Interviewer: The target is a DUF4258 domain-containing protein from a Candidatus Bathyarchaeota archaeon: MIKYSIHARDKLKLLSEFSIDESIVEKSLIEPNEVYYDSLLSSPIAVKKLNEDAGVIIAFVKEDKDIKVLTIYYTTKLNKVVDAKIRSGRWIKVG

The starting binder is a nanobody, numbered sequentially along its chain: EVQLVESGGGLVQAGGFLRLSCELRGSDSDFYVSAWFRQAPGKEREFVAGMSSGTIYAEFVKGRFTISRDNAKSTVYLQMSSLKPEDTAIYFCARSYLNLLDTSPSYYDYWGRGTQVTVSS

The two are predicted to dock like this:
């Protein structure tokens, strides 16, 4: 079961302007393009490409059989965001 | 290489005003989100104001501060008025390629070194 933190629900309301809804978040968790570990947040990160430049980034945690979404990000410059996180040593690819 | 340089800090009496500047150097990329944070001694870094397609202000600002930008100069400003001793802090600018504003420092990957603002009574 997928749950949302209060912060993630607030982000989702704002992201509706970019047509990002719960369906897209669920698909991103089930079929991510890449998964990272965020050393600052101490949480896994699912990255989903929406097109050439845009993507959704989801921080989540596993709670027994449930997944709790901690926050949701959207960007039209996905490669730059991912590069910045990797170059700083914040994200580690989970293989 | 991205470099953010703050300026405009200083000592000012309560009720006064300052304009902080944050210049982006060494990058030809447009950042979508710009923000100001502050950190007082013994406190955590806290959100002050942010700008993307719109603006958000921390509750304590109460209309006293205005964030703005000049894209031609790659500069973001924080106009501060009606300053109070409680506003004393180091002010940092931050930027992100993400599309929405966020009040969490962890959202931002690019930071300046900060500029000191001291408000005396």
């Amino acid at each position: 079961m997928i749950k949302y933190s209060i912060h993630a629900r607030d982000k989702l309301k704002l992201l509706s302007e970019f047509s990002i809804d719960e369906s897209i978040v669920e698909k991103s968790l089930i079929e991510p393009n890449e998964v990272y570990y965020d050393s600052l947040l101490s949480s896994p990160i699912a990255v989903k490409k929406l097109n050439e430049d845009a993507g959704v980034i989801i921080a989540f945690v596993k709670e027994d059989k449930d997944i709790k979404v901690l926050t949701i990000y959207y960007t039209t410059k996905l490669n730059k965001v991912v590069d910045a996180k990797i170059r700083s040593g914040r994200w580690i690819k989970v293989g | 290489e991205v470099q953010l340089v703050e300026s405009g800090g200083g000592l000012v009496q309560a009720g006064g005003f300052l304009r902080l500047s944050c210049e982006l150097r060494g990058s030809d990329s447009d950042f979508y989100v710009s923000a100001w944070f502050r950190q007082a001694p013994g406190k955590e870094r806290e959100f002050v104001a942010g700008m993307s397609s719109g603006t958000i202000y921390a509750e304590f600002v109460k209309g006293r501060f205005t964030i703005s930008r000049d894209n031609a100069k790659s500069t973001v400003y924080l106009q501060m008025s009606s300053l109070k001793p409680e506003d004393t802090a180091i002010y940092f600018c931050a930027r992100s390629y993400l599309n929405l504003l966020d009040t969490s420092p962890s959202y931002y990957d690019y930071w300046g070194r900060g500029t000191q603002v001291t408000v005396s009574s």

Designer: Every structure and binding outcome here comes from computation rather than experiment.

Interviewer: How does putting methionine in place of Asn99 and aspartate in place of Tyr107 alter the way the binder recognises the target?

Designer: Predicted recognition improves, making this mutant the baseline. Both sit in the CDR3 loop. Met99 keeps the backbone pairing with target Tyr74 and the packing against Phe18, Tyr74 and Thr75, but loses hydrogen bonds to Thr76. Asp107 adds a hydrogen bond to target Tyr73. Methionine may suit its aromatic neighbours, though either substitution could be responsible.

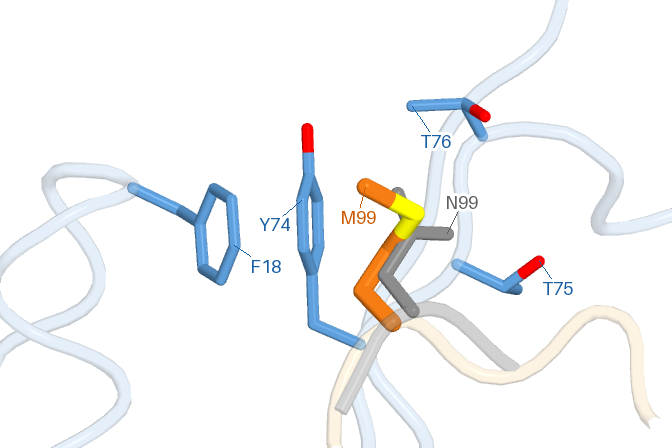
Methionine (orange) in place of Asn99 (gray), with target Phe18, Tyr74, Thr75 and Thr76 in blue. Dashes in these pictures mark polar contacts in a single prediction; the text counts only contacts that most of the models share.

Interviewer: Were the binder to carry tyrosine in place of Asp30 and serine in place of Tyr97, how would it fare?

Designer: Likely far worse than the baseline, with no reliable bound arrangement predicted. Asp30, in CDR1, has no steady contact, whereas Tyr97, in CDR3, rests against target Lys77 and Lys80. Losing that broad ring is a plausible cause.

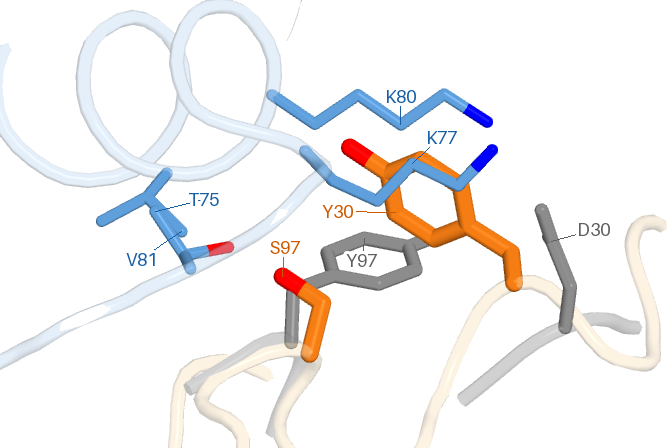
Serine in place of Tyr97 and tyrosine in place of Asp30, overlaid on the baseline pose near target Lys77 and Lys80.

Interviewer: With glutamate in place of Met99 and tryptophan in place of Ser106, would you call the binder stronger or weaker?

Designer: Much weaker, by prediction, and its placement is uncertain. In the baseline, Met99 lies against target Phe18 and Tyr74, while Ser106 touches target Leu40 and makes a backbone hydrogen bond to Arg90. Charge beside the aromatic rings or added bulk in CDR3 could be at fault.

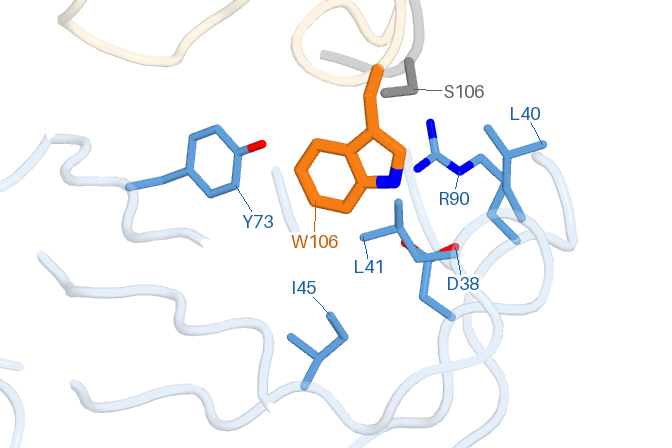
Tryptophan in place of Ser106, with target Leu40, Leu41 and Arg90.

Interviewer: Claim: the mutant with aspartate in place of Ser29 and lysine in place of Tyr32 binds better. Agree or disagree?

Designer: Agree, it is predicted to bind better and becomes the baseline. In CDR1, Ser29 has no steady partner, but Asp29 forms a salt bridge with target Lys80. Tyr32 only grazes target Phe18, and Lys32 makes no lasting contact. The charge pairing may help, although it is not tested alone.

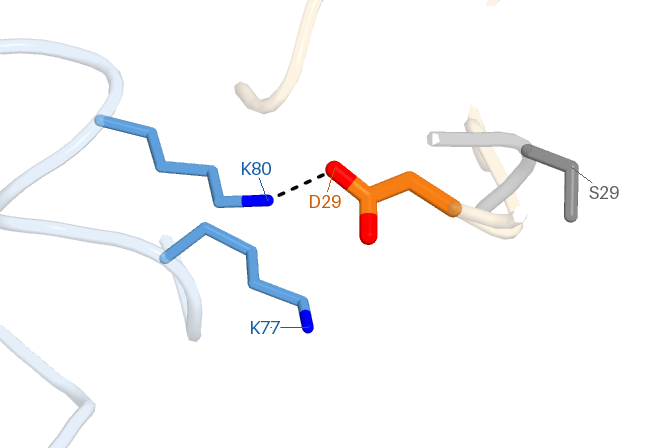
Aspartate in place of Ser29, with target Lys77 and Lys80.

Interviewer: Is leucine in place of Ile56, with valine in place of Leu100, a downgrade?

Designer: No, essentially a lateral move in the predictions, so the baseline stays. Position 56, in CDR2, has no steady contact either way. In CDR3, the smaller but still hydrophobic valine meets target Lys11, Leu14 and Leu15, just as leucine does.

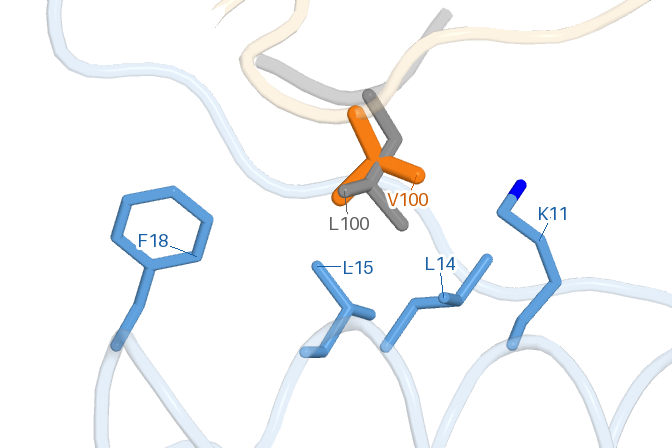
Valine in place of Leu100, with target Lys11, Leu14 and Leu15.

Interviewer: How does recognition change with isoleucine in place of Leu98 and aspartate in place of Met99?

Designer: Predicted recognition worsens sharply. Ile98 still touches target Tyr73 but loses Val81. Asp99 keeps the backbone pairing and gains hydrogen bonds to target Thr76, yet loses Phe18. Those polar bonds may not repay the lost packing and the cost of drawing a charge out of water.

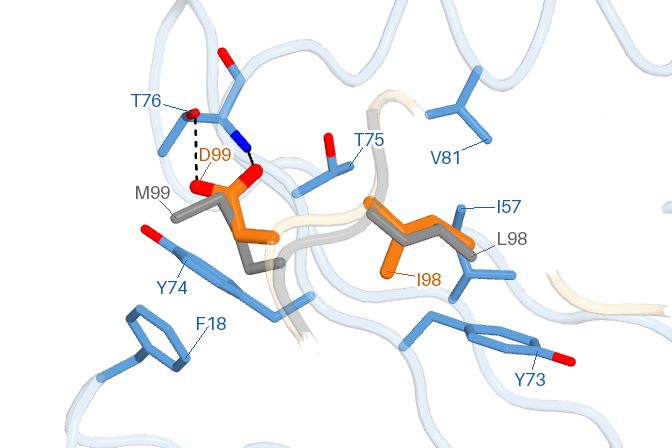
Aspartate in place of Met99 and isoleucine in place of Leu98, with target Phe18, Tyr73, Thr76 and Val81.

Interviewer: How would the binder fare with glycine in place of Leu98, valine in place of Leu100, asparagine in place of Thr103 and leucine in place of Pro105?

Designer: Likely better than the baseline, and all four CDR3 substitutions carry forward. Gly98 trades packing against target Tyr73 and Val81 for a backbone hydrogen bond to Tyr73, which also gains bonds from binder Ser96 and Tyr97 but loses one from Asp107. Val100 keeps leucine's partners, Asn103 brushes target His7, and Leu105 newly reaches target Leu40. The loop may settle better along the target's strand, but no single substitution can be credited.

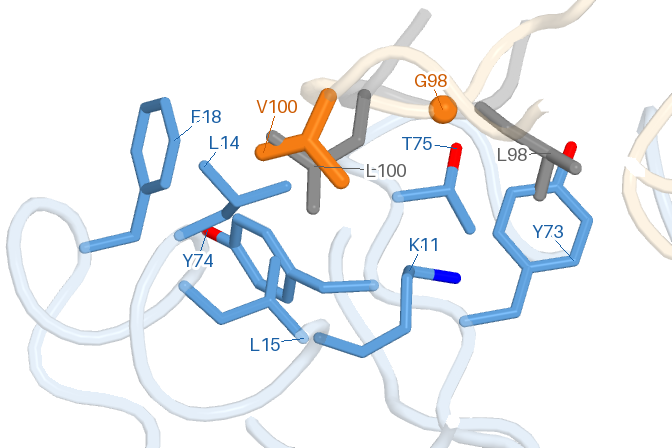
Valine in place of Leu100 and glycine in place of Leu98, with target Leu14, Leu15 and Tyr73.

Interviewer: Would valine in place of Leu105 make a stronger or weaker binder?

Designer: Neither; predicted binding is comparable, and leucine stays. Both side chains rest against target Leu40, suggesting that either size of aliphatic group serves here.

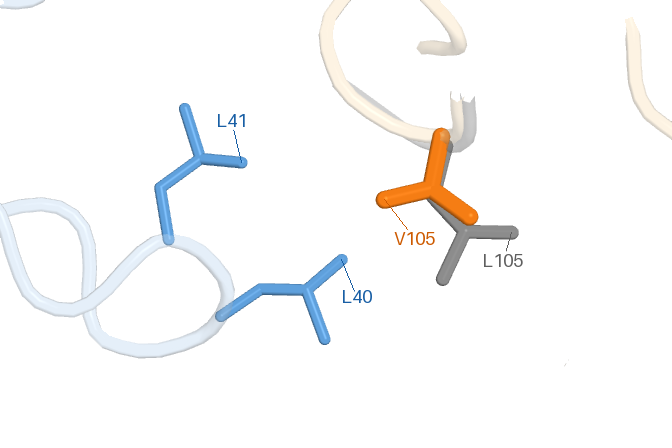
Valine in place of Leu105, with target Leu40 and Leu41.

Interviewer: Claim: asparagine in place of Met99, with tyrosine in place of Asp107, beats the baseline. Agree?

Designer: Disagree; restoring these starting residues gives far worse predicted binding. Asn99 loses the backbone pairing with target Tyr74, and Tyr107 cannot form the salt bridge that Asp107 now makes with target Lys11. Binder Tyr97 and Gly98 also lose backbone bonds to target Tyr73, suggesting a wider loosening of the loop.

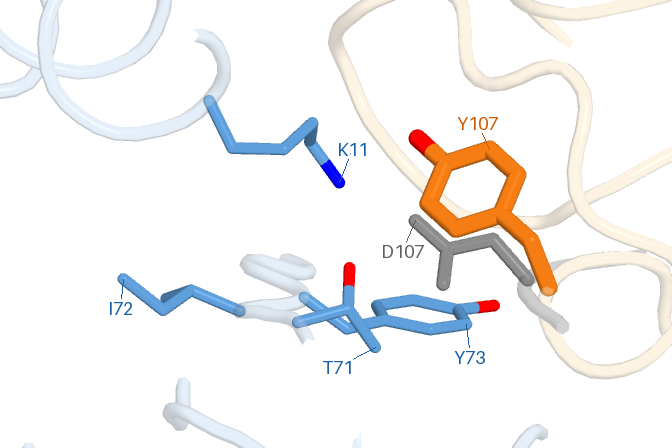
Tyrosine in place of Asp107, with target Lys11 and Tyr73.

Interviewer: Should glutamate in place of Leu101, with leucine in place of Ser104, be considered a downgrade?

Designer: Yes, a large predicted downgrade, with no dependable model of the complex. In the baseline, Leu101 only skims target Leu14, and Ser104 target His7. Such light contacts do not explain the result.

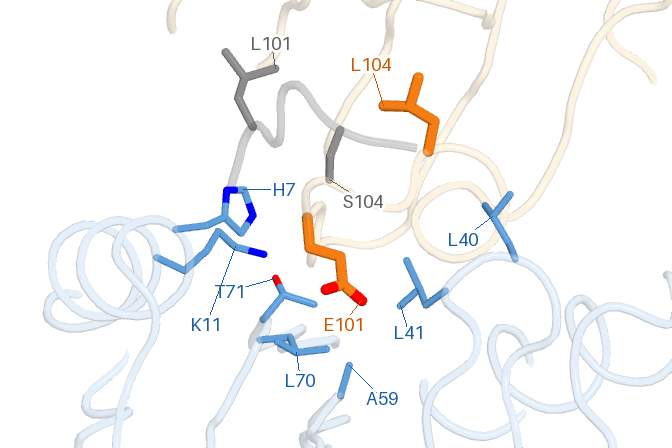
Glutamate in place of Leu101 and leucine in place of Ser104, overlaid on the baseline pose near target His7 and Lys11.

Interviewer: What happens to recognition with glutamine in place of Asp102 and threonine in place of Ser106?

Designer: Modelled recognition worsens greatly. Gln102 still lies against target Lys11 but loses aspartate's salt bridge to it and hydrogen bond to His7. Thr106 keeps touching target Leu41 but loses the backbone bond to Arg90, and binder Asp107 lets go of target Tyr73. The missing charge may matter, as may threonine's extra branch.

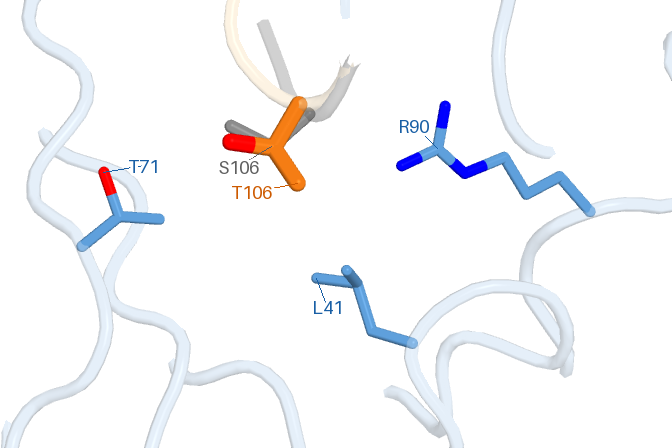
Threonine in place of Ser106, with target Leu41, Thr71 and Arg90.

Interviewer: Were the binder to carry leucine in place of Ile56 and tryptophan in place of Tyr110, how would it fare?

Designer: Likely better, and this becomes the baseline. Position 56 still has no steady contact, and Trp110, in CDR3, meets target Ala84 as tyrosine does. Elsewhere, Asp29 gains packing against target Lys80 and Met99 against target Thr76, while the backbone bond to target Arg90 passes from Ser106 to Leu105. The larger ring may cover the target's helix better, but the contacts leave the cause open.

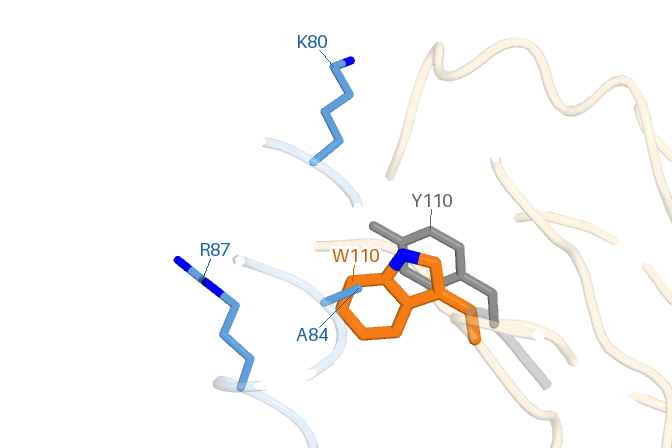
Tryptophan in place of Tyr110, with target Lys80, Ala84 and Arg87.

Interviewer: With serine in place of Gly98 and phenylalanine in place of Ser106, is the binder stronger or weaker?

Designer: Neither; computed binding is comparable, and the baseline stands. Ser98 adds packing against target Tyr73, and Phe106 nestles among target residues including Leu41, Ile45, Ile57 and Trp91. However, Asp102 loses its salt bridge to target Lys11, and Leu105 its bond to target Arg90. The gains and losses may cancel.

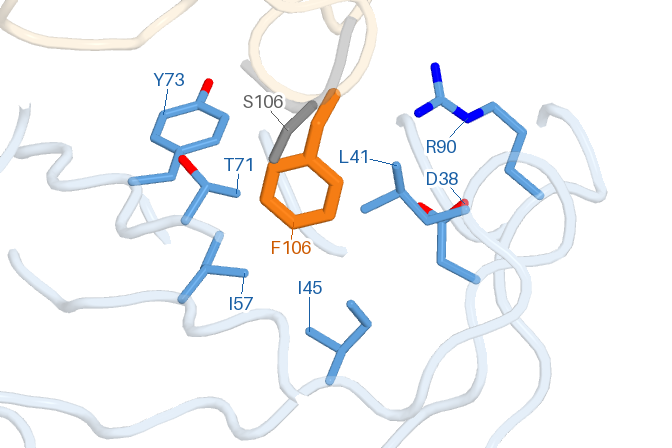
Phenylalanine in place of Ser106, with target Leu41, Ile45, Ile57 and Tyr73.

Interviewer: Claim: histidine in place of both Asn103 and Ser104 makes a better binder. Agree or disagree?

Designer: Disagree; it is predicted to bind worse. Position 103 still only brushes target His7, while His104 turns a glancing contact with that residue into packing and a hydrogen bond. These added contacts do not account for the decline.

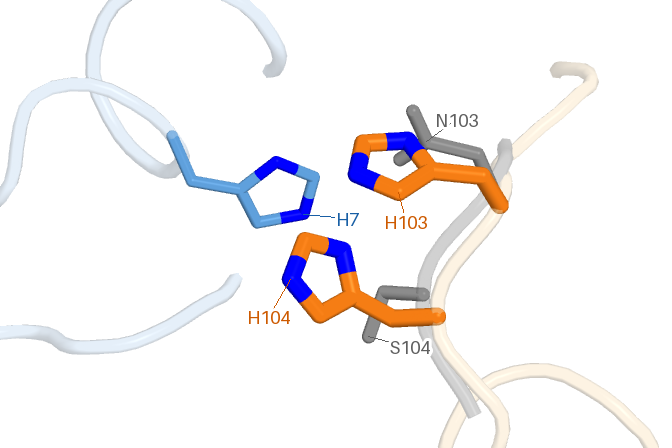
Histidine in place of both Asn103 and Ser104, with target His7.

Interviewer: Is asparagine in place of Ser106, with glycine in place of Tyr108, a downgrade?

Designer: Yes, a severe one by prediction, leaving no convincing bound position. In the baseline, Ser106 and Tyr108 make backbone hydrogen bonds to target Lys85 and Arg90, respectively. Such bonds depend on loop shape, which flexible glycine or the new asparagine could disturb.

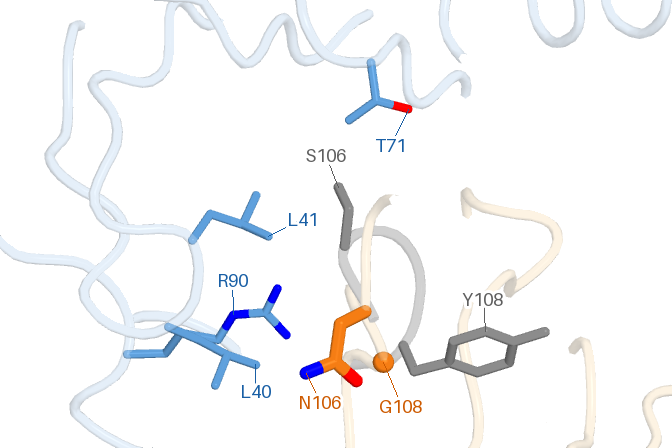
Asparagine in place of Ser106 and glycine in place of Tyr108, overlaid on the baseline pose near target Leu41 and Arg90.

Interviewer: How does recognition respond to serine in place of Gly98, asparagine in place of Met99, tyrosine in place of Asp107 and tyrosine in place of Trp110?

Designer: Predicted recognition is far worse. Ser98 adds a bond to the backbone of target Tyr74, Asn99 keeps the backbone pairing but loses target Thr76, and Tyr110 still meets target Ala84. Tyr107 swaps the salt bridge with target Lys11 for a hydrogen bond, and the binder's framework Glu1 loses its bridge to target Arg87. Poorer charge pairing may contribute.

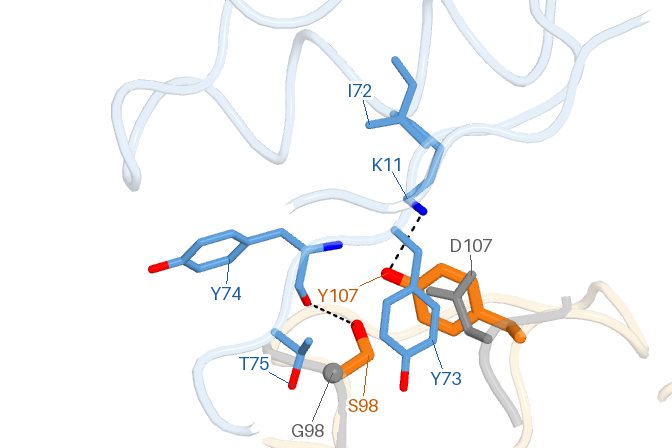
Tyrosine in place of Asp107 and serine in place of Gly98, with target Lys11, Tyr73 and Tyr74.

Interviewer: How would the binder fare with isoleucine in place of Val33?

Designer: Likely better than the baseline, and the substitution is kept. Neither side chain at this CDR1 position steadily touches the target, and binder Ser96 loses its hydrogen bond to target Tyr73, so the contacts do not explain the gain. The extra carbon might improve packing within the nanobody.

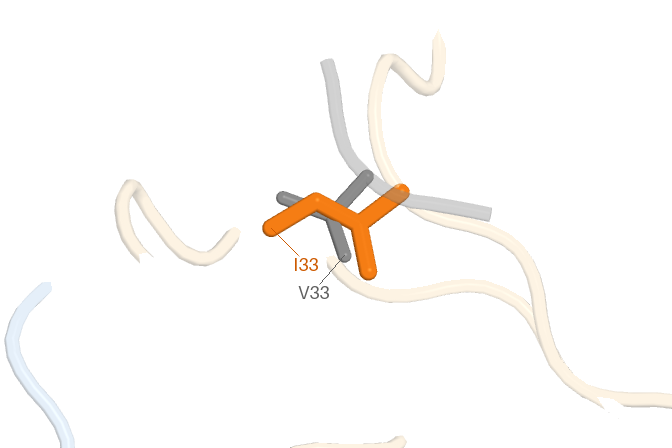
Isoleucine in place of Val33, with no target residue close enough to draw.

Interviewer: Would aspartate in place of Ser106 and tyrosine in place of Asp107 make a stronger or weaker binder?

Designer: Weaker, by prediction. Asp106 keeps the backbone bond to target Lys85 and adds contact with Leu41. Tyr107 still lies against target Tyr73 but loses the backbone bond to it and the salt bridge with Lys11. A negative charge one position earlier apparently cannot do the same job.

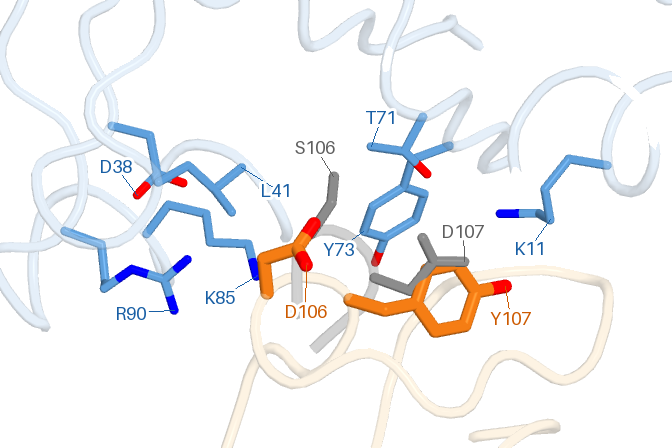
Aspartate in place of Ser106 and tyrosine in place of Asp107, with target Lys11, Leu41, Tyr73 and Lys85.

Interviewer: Which design comes out best overall?

Designer: The baseline that gains Ile33. It has a confidently modelled interface and is predicted to bind far better than the start. It also carries Asp29, Lys32, Leu56, Gly98, Met99, Val100, Asn103, Leu105, Asp107 and Trp110: EVQLVESGGGLVQAGGFLRLSCELRGSDDDFKISAWFRQAPGKEREFVAGMSSGTLYAEFVKGRFTISRDNAKSTVYLQMSSLKPEDTAIYFCARSYGMVLDNSLSDYDWWGRGTQVTVSS

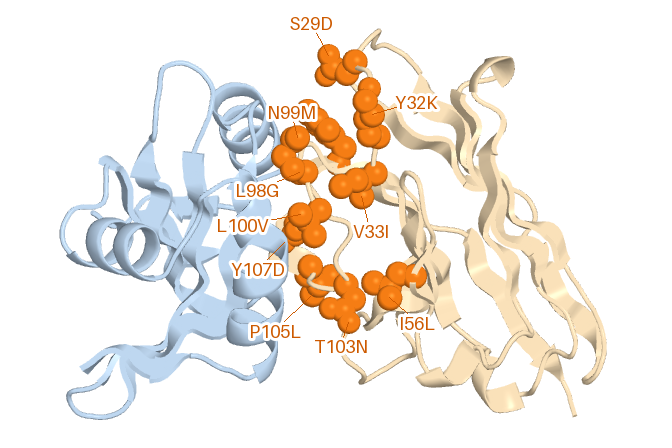
The final complex, with the target pale blue, the binder pale orange and side chains that differ from the start as orange spheres.

Interviewer: What does this target want from a binder?

Designer: The predictions favour a CDR3 that makes backbone hydrogen bonds along the target strand from Tyr73 to Thr75, with acidic side chains facing the nearby lysines. Binder Asp102 and Asp107 pair with target Lys11, Asp29 with target Lys80, and Asp109 with target Lys85.

They also favour hydrophobic packing: methionine at 99 against target Phe18 and Tyr74, and leucine or valine at both 100, against target Leu14 and Leu15, and 105, against target Leu40. The binder's aromatic Tyr97 and Trp110 cover the target helix around Lys80 and Ala84, while Ile33 helps without steady contact.

They argue against a negative charge at 99, removing the acid at 102 or 107, and stripping the ring from 97 or 108, although each warning comes from combined substitutions. Extra contacts alone, as with binder Phe106 or His104, do not ensure better predicted binding.